User: A binder has to pay for stripping water from a site where polar side chains lie among hydrophobic ones. How can a 68-residue minibinder manage that on this bacterial GST N-terminal domain-containing protein?

Target: MKLFGSYTSPYVRHCRIVLEMNRQDHQLIPVDFSASASQSPTKRVPYFEHDGVKLHDSAAIIRYLRSLAEQPFCEDPADFDLFCMVSTAMDTEINLFLLERDGLAPEQSPYLQRQRDRIESILADLNQRELPSEGPYTDGQLRLACYLSWAQFRQRLDIHQWPALQQFLASLNNQPWFANTHPALS

Starting binder: SRPFTEREIQEAIDRNGARLARLLEQADGYSEAGAADIVRRFKERFRSYADAKGPDMNEDALREFLAL

A model of the two together, with the target as the first chain:
């Protein structure tokens, strides 16, 4: 199995966690924007290859990996809704991060301000939920952990503002299999 | 951009390592040994990146590394 990605991507991290927990033999192939722009129609990471199967989205990849391991992927509709809601926040946050690095502040556009409000609204809703303090974790919960860890690393959120999310993330940070995939690590 | 000196490179490594250590502490849940290991591995990767860049280790290269 070949997973093409970056070590800092929270989407790639979620795929790596599934591969490692299932002891599925794989090669992580580091790629930059030039490679992803030419090798995938989505022009982003991750993308994936196994036995003639080519996949271009982390959700498709995780579903495939779970299927190979005879495991469910987001069988509970509430878990799939969590997975999708976090993916929405994560996409929005990554786009704002990259725009700000290009000198485009969210305050300069009502559209970008609405994108920031979307992230805040999602975080506020998730912080009011009962979140697990120990595993096993669902893919919706793993997606949330990957997002929160990345956002904290990039200083996109102050985790102390979100006590339930802080407690949830701390429970995953206590797990070696999660800590060893931290975005600061290559 | 001009190349960083060795002193400037080491100062950037130590500063960003210290920043990472504070972020891990704020996140909570890391063991002391686990957090120290993450910071150590990050600094080693930073040093390896800088060594590979050699005379091209400048402000643009630093931004590229920290963006990754």

Reply: In general, by matching shape and replacing the hydrogen bonds that water supplied. All the structures and outcomes here are computed predictions, and none is a measurement.

User: The binder's Ile38, in helix 2, rests against target Leu185. Does tyrosine in place of Ile38 give the target a stronger partner?

Reply: No, a far weaker one is predicted. The variant has no reliable placement on the target. The space beside Leu185 may be too tight for an aromatic ring.

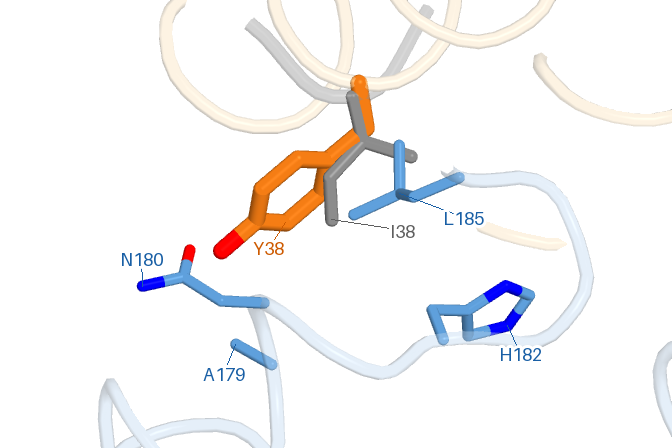
Tyrosine (orange) in place of Ile38 (gray), with target Ala179, Asn180, His182 and Leu185 in blue. These views use one predicted model apiece and draw its polar contacts as dashes; a bond that most other predictions lack is treated as absent in the text.

User: In a binder loop, Asp28 makes a backbone hydrogen bond to target Asn173. Does tyrosine in place of Asp28 damage the interface?

Reply: Yes, predicted binding suffers badly. No dependable bound structure emerges, possibly because the loop cannot accommodate a bulky ring while holding its backbone against Asn173.

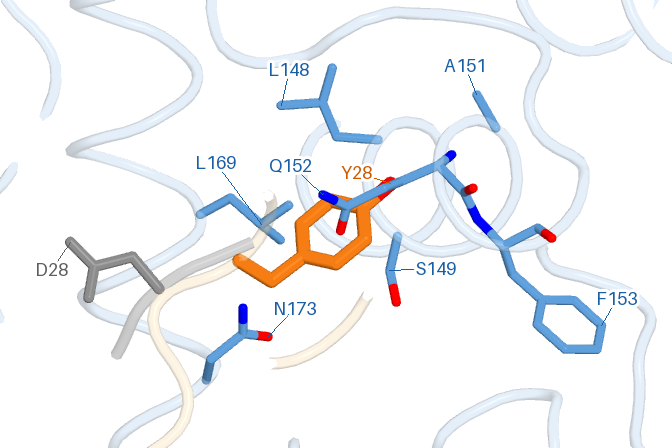
Tyrosine in place of Asp28, overlaid on the earlier pose, with target Gln152, Leu169 and Asn173.

User: Near the binder's C-terminus, the backbone of Ala67 hydrogen-bonds to target Arg154. Does glycine in place of Ala67 improve binding, or is it a liability?

Reply: It improves predicted binding, giving the best design so far, on which the next step builds. Gly67 only grazes target Phe97, Arg101 and Arg154, while binder Leu23 gains contact with target Gln155. A more flexible tail may let helix 1 settle better, though the local contacts don't explain the gain.

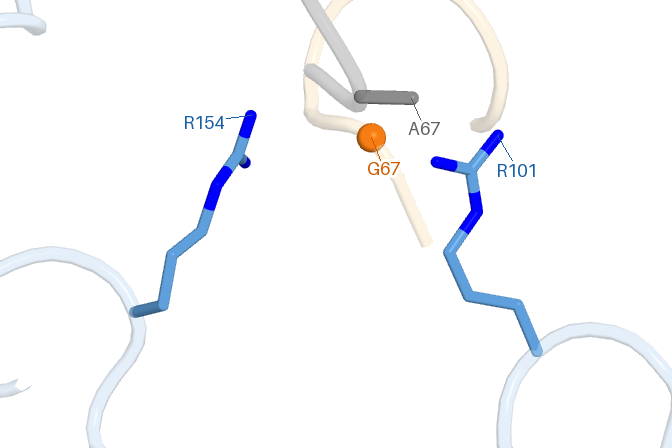
Glycine in place of Ala67, with target Arg101 and Arg154.

User: The binder's loop residue Tyr30 hydrogen-bonds to target Asn173 and lies against both it and Ala179. Does histidine in place of Tyr30 make a stronger partner than the best design so far?

Reply: No, a roughly equivalent one is predicted, so tyrosine stays. His30 loses Ala179 but keeps both interactions with Asn173, which suggests that those matter more.

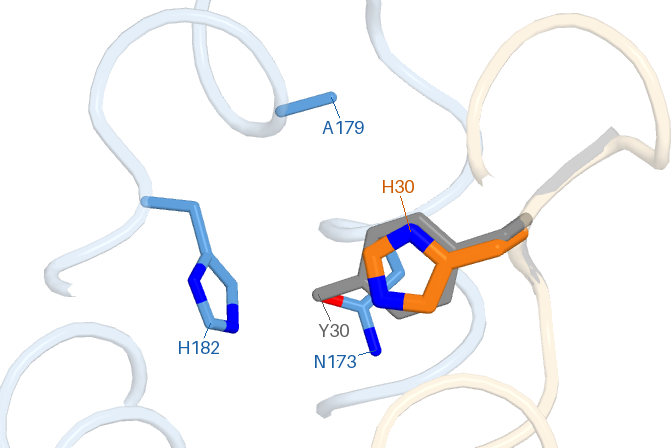
Histidine in place of Tyr30, with target Asn173, Ala179 and His182.

User: Leu23, in the binder's helix 1, contacts target Gln155 and makes a backbone hydrogen bond to target Gln152. Does valine in place of Leu23 harm the interface?

Reply: Yes, binding is expected to suffer. Val23 leans on Gln152 instead of Gln155, and binder Asp28 gains a hydrogen bond to target Gln166. That apparently cannot make up for valine's shorter reach.

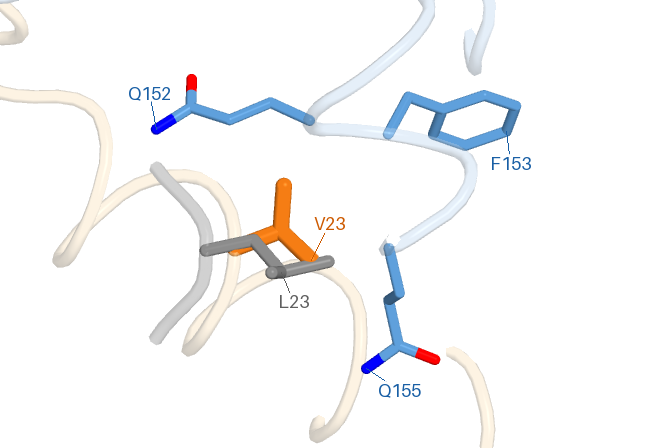
Valine in place of Leu23, with target Gln152, Phe153 and Gln155.

User: On the same helix, Ala27 brushes target Gln152, Ile159, Gln166, Ala170 and Asn173. Is glutamate in place of Ala27 an improvement or a liability?

Reply: A severe liability in the predictions, with no trustworthy bound arrangement. Alanine seems to occupy an enclosed spot, where glutamate would crowd its neighbours and partly bury a charge.

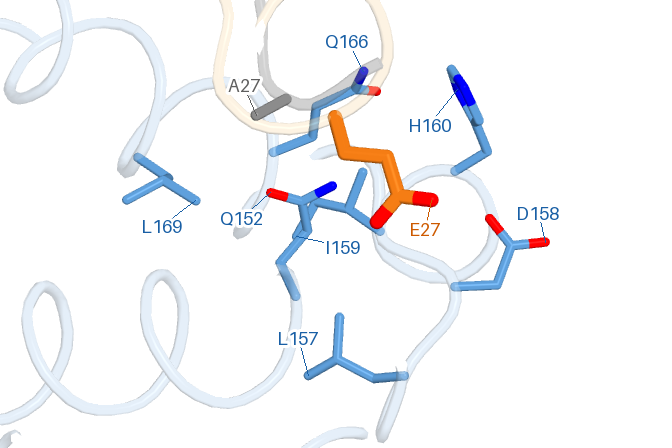
Glutamate in place of Ala27, overlaid on the earlier pose, with target Gln152, Ile159, His160 and Gln166.

User: The binder's Phe42, in helix 2, covers target Ala184. Does aspartate in place of Phe42 give the target a stronger partner?

Reply: No, a much weaker one is expected, and its position on the target is uncertain. The mutation probably removes hydrophobic packing and leaves a carboxylate where shedding water is costly.

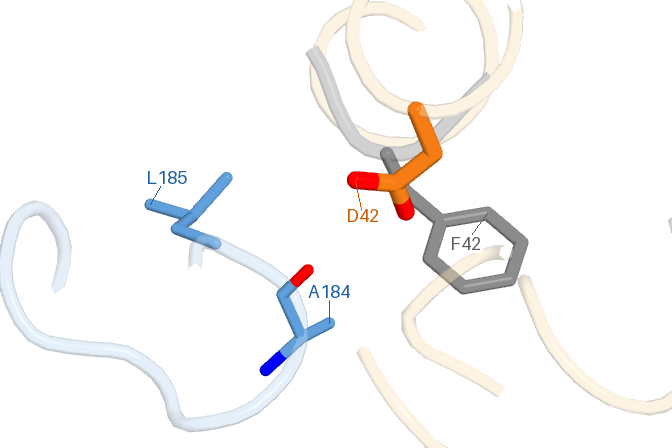
Aspartate in place of Phe42, overlaid on the earlier pose, with target Ala184 and Leu185.

User: Gly34, also in helix 2, has no lasting contact with the target. Does methionine in place of Gly34 damage the interface?

Reply: No, predicted binding benefits, and Met34 joins Gly67 in the best design so far. The new side chain reaches target Asn174. The added packing probably helps, and methionine also favors a helix more than glycine does.

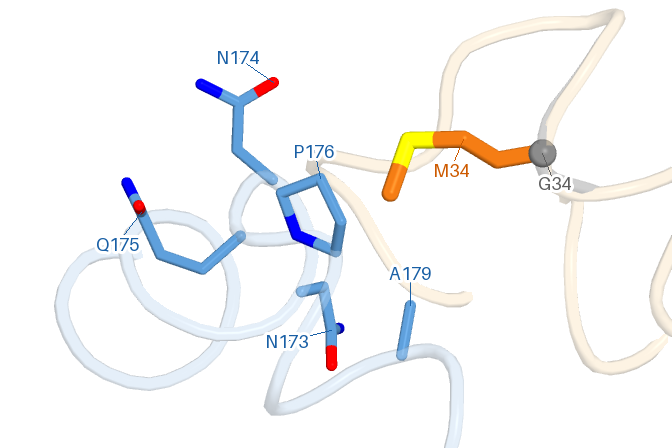
Methionine in place of Gly34, with target Asn173, Asn174 and Pro176.

User: Binder Leu23 still rests on target Gln155. Does serine in place of Leu23 help binding or hinder it?

Reply: It hinders modelled binding. Ser23 only skims target Gln152 and Phe153, and a small polar group seems unable to replace leucine's packing surface.

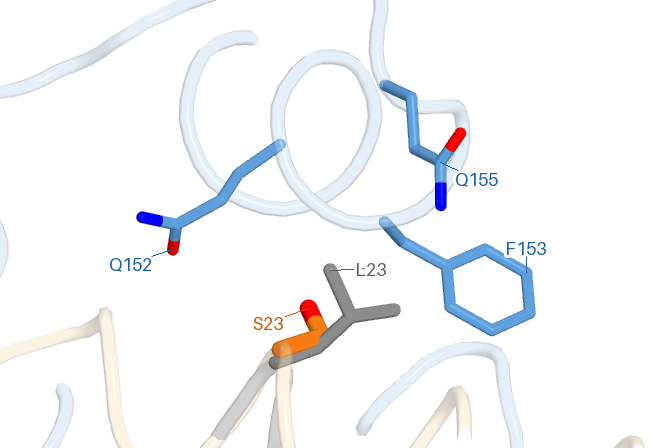
Serine in place of Leu23, with target Gln152, Phe153 and Gln155.

User: The binder's terminal Leu68 makes only glancing contact with target Arg101. Does isoleucine in place of Leu68 make a stronger partner?

Reply: No, predicted binding is about the same, so leucine remains. Ile68 lightly touches target Arg101 and Arg154. This end is probably held too loosely for the change in branching to matter.

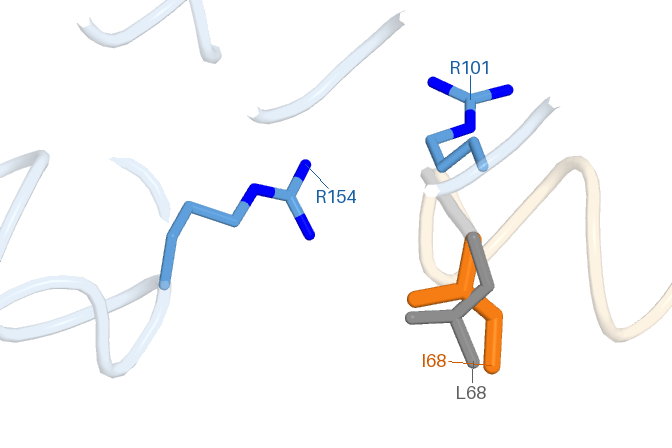
Isoleucine in place of Leu68, with target Arg101 and Arg154.

User: Binder Ile38 still sits against target Leu185. Does tryptophan in place of Ile38 hurt the interface?

Reply: Yes, computed binding suffers greatly, and no convincing complex emerges. Tyrosine behaves the same way, which suggests that this position has room for a compact hydrophobic group but not a large ring.

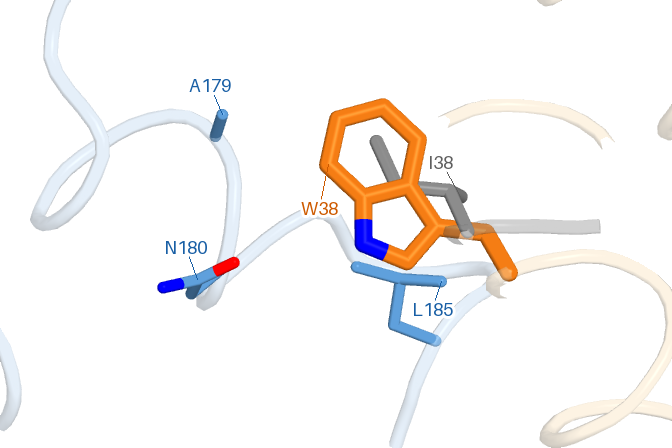
Tryptophan in place of Ile38, with target Ala179, Asn180 and Leu185.

User: What about alanine in place of Leu23, the binder residue lying against target Gln155? Is that an improvement or a liability?

Reply: A predicted liability. Ala23 makes no persistent contact, and binder Leu20 and Leu24 lose their packing against target Phe153 and His182, respectively. With valine and serine also worse, leucine's length probably helps seat this stretch of helix.

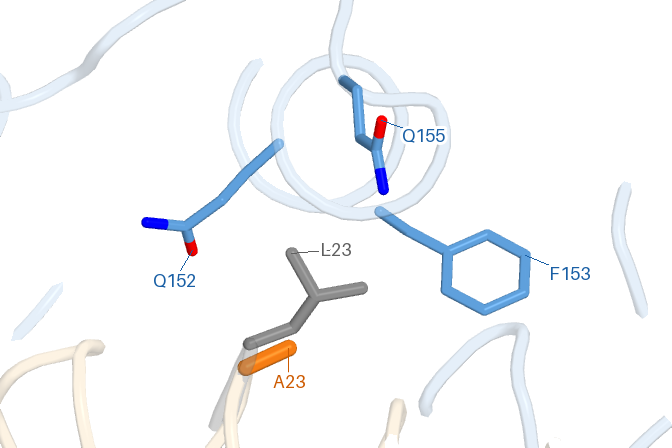
Alanine in place of Leu23, with target Gln152, Phe153 and Gln155.

User: Binder Met34 presses against target Asn174. Does glutamine in place of Met34 give a stronger partner than the best design so far?

Reply: No, a weaker one is predicted. Gln34 hydrogen-bonds to the backbone of Asn174, but that bond may not repay the cost of dehydrating an amide and losing methionine's packing.

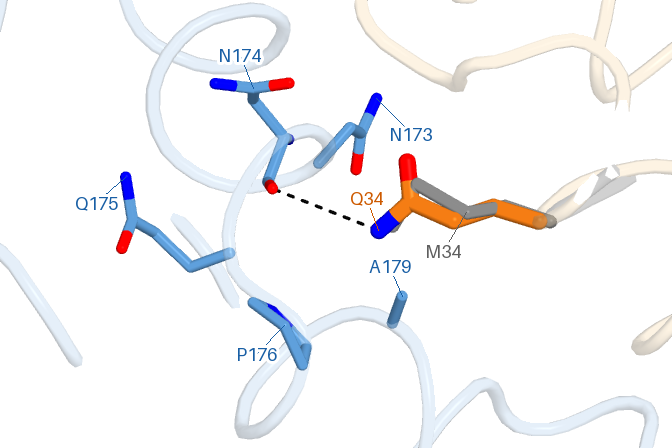
Glutamine in place of Met34, with target Asn174, Gln175 and Pro176.

User: At that same contact with target Asn174, does tyrosine in place of Met34 damage the interface?

Reply: Yes, binding is expected to suffer heavily. Tyr34 lies against target Pro176 instead. A rigid ring, like glutamine's polar tip, seems a poor substitute for a flexible nonpolar chain, though the contacts don't explain so large a loss.

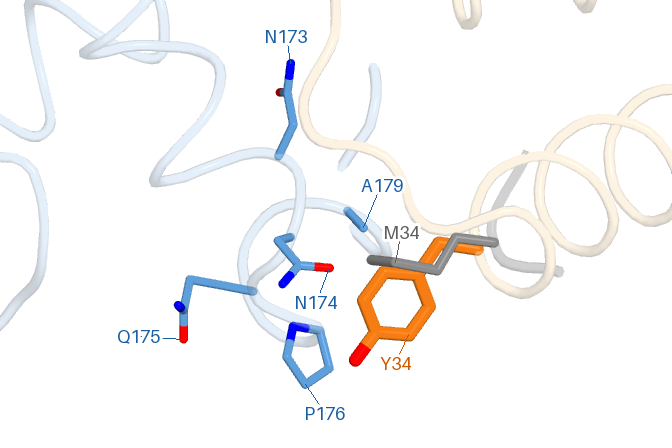
Tyrosine in place of Met34, with target Asn174, Pro176 and Ala179.

User: Binder Asp28 now touches target Ala170, besides making its backbone hydrogen bond to target Asn173. Does glycine in place of Asp28 improve binding, or is it a liability?

Reply: It improves predicted binding, and the mutation is kept. Gly28 gives up Ala170 but retains the bond to Asn173. Given tyrosine's poor showing here, the backbone appears to do the work, and glycine may let the loop turn with less strain.

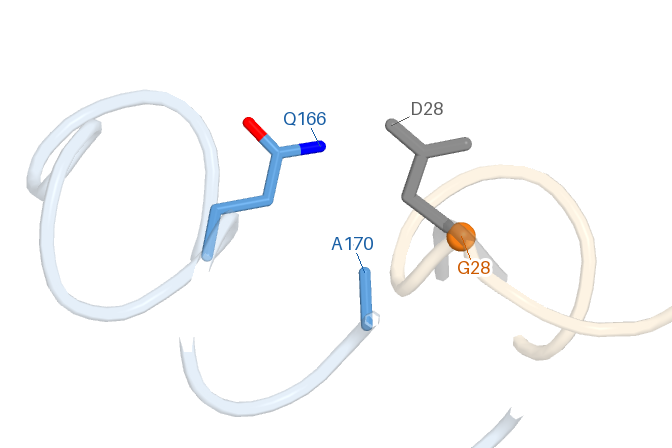
Glycine in place of Asp28, with target Gln166 and Ala170.

User: Which design ranks best overall?

Reply: The one with glycine in place of Asp28, methionine in place of Gly34 and glycine in place of Ala67. It ranks far above the start, and its interface is predicted with confidence.

Its sequence: SRPFTEREIQEAIDRNGARLARLLEQAGGYSEAMAADIVRRFKERFRSYADAKGPDMNEDALREFLGL

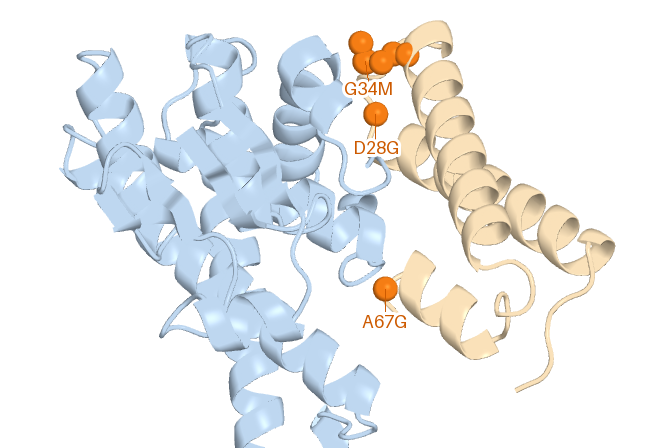
The whole final complex, with the target pale blue, the binder pale orange and side chains that differ from the start as orange spheres.

User: What does this target want from a binder?

Reply: The predictions favor hydrophobic side chains of the right size. In the binder's helix 1, Leu20, Leu23 and Leu24 together cover target Phe153, Gln155, His182 and Ala184. In helix 2, flexible Met34 meets target Asn174 and Pro176, compact Ile38 meets target Leu185, and Phe42 meets target Ala184.

Between those helices, target Asn173 takes hydrogen bonds from the binder's Gly28 backbone and from a polar ring at position 30, either tyrosine or histidine. Binder Gln26, Arg41, Arg45 and Leu66 add further hydrogen bonds, though, like Leu20 and Leu24, they are not varied here. In the tail, glycine is preferred to alanine at 67, and leucine or isoleucine serves at 68.

The predictions disfavor large rings at binder positions 28, 34 and 38, acidic groups at 27 and 42, an amide at 34, and side chains shorter than leucine at 23.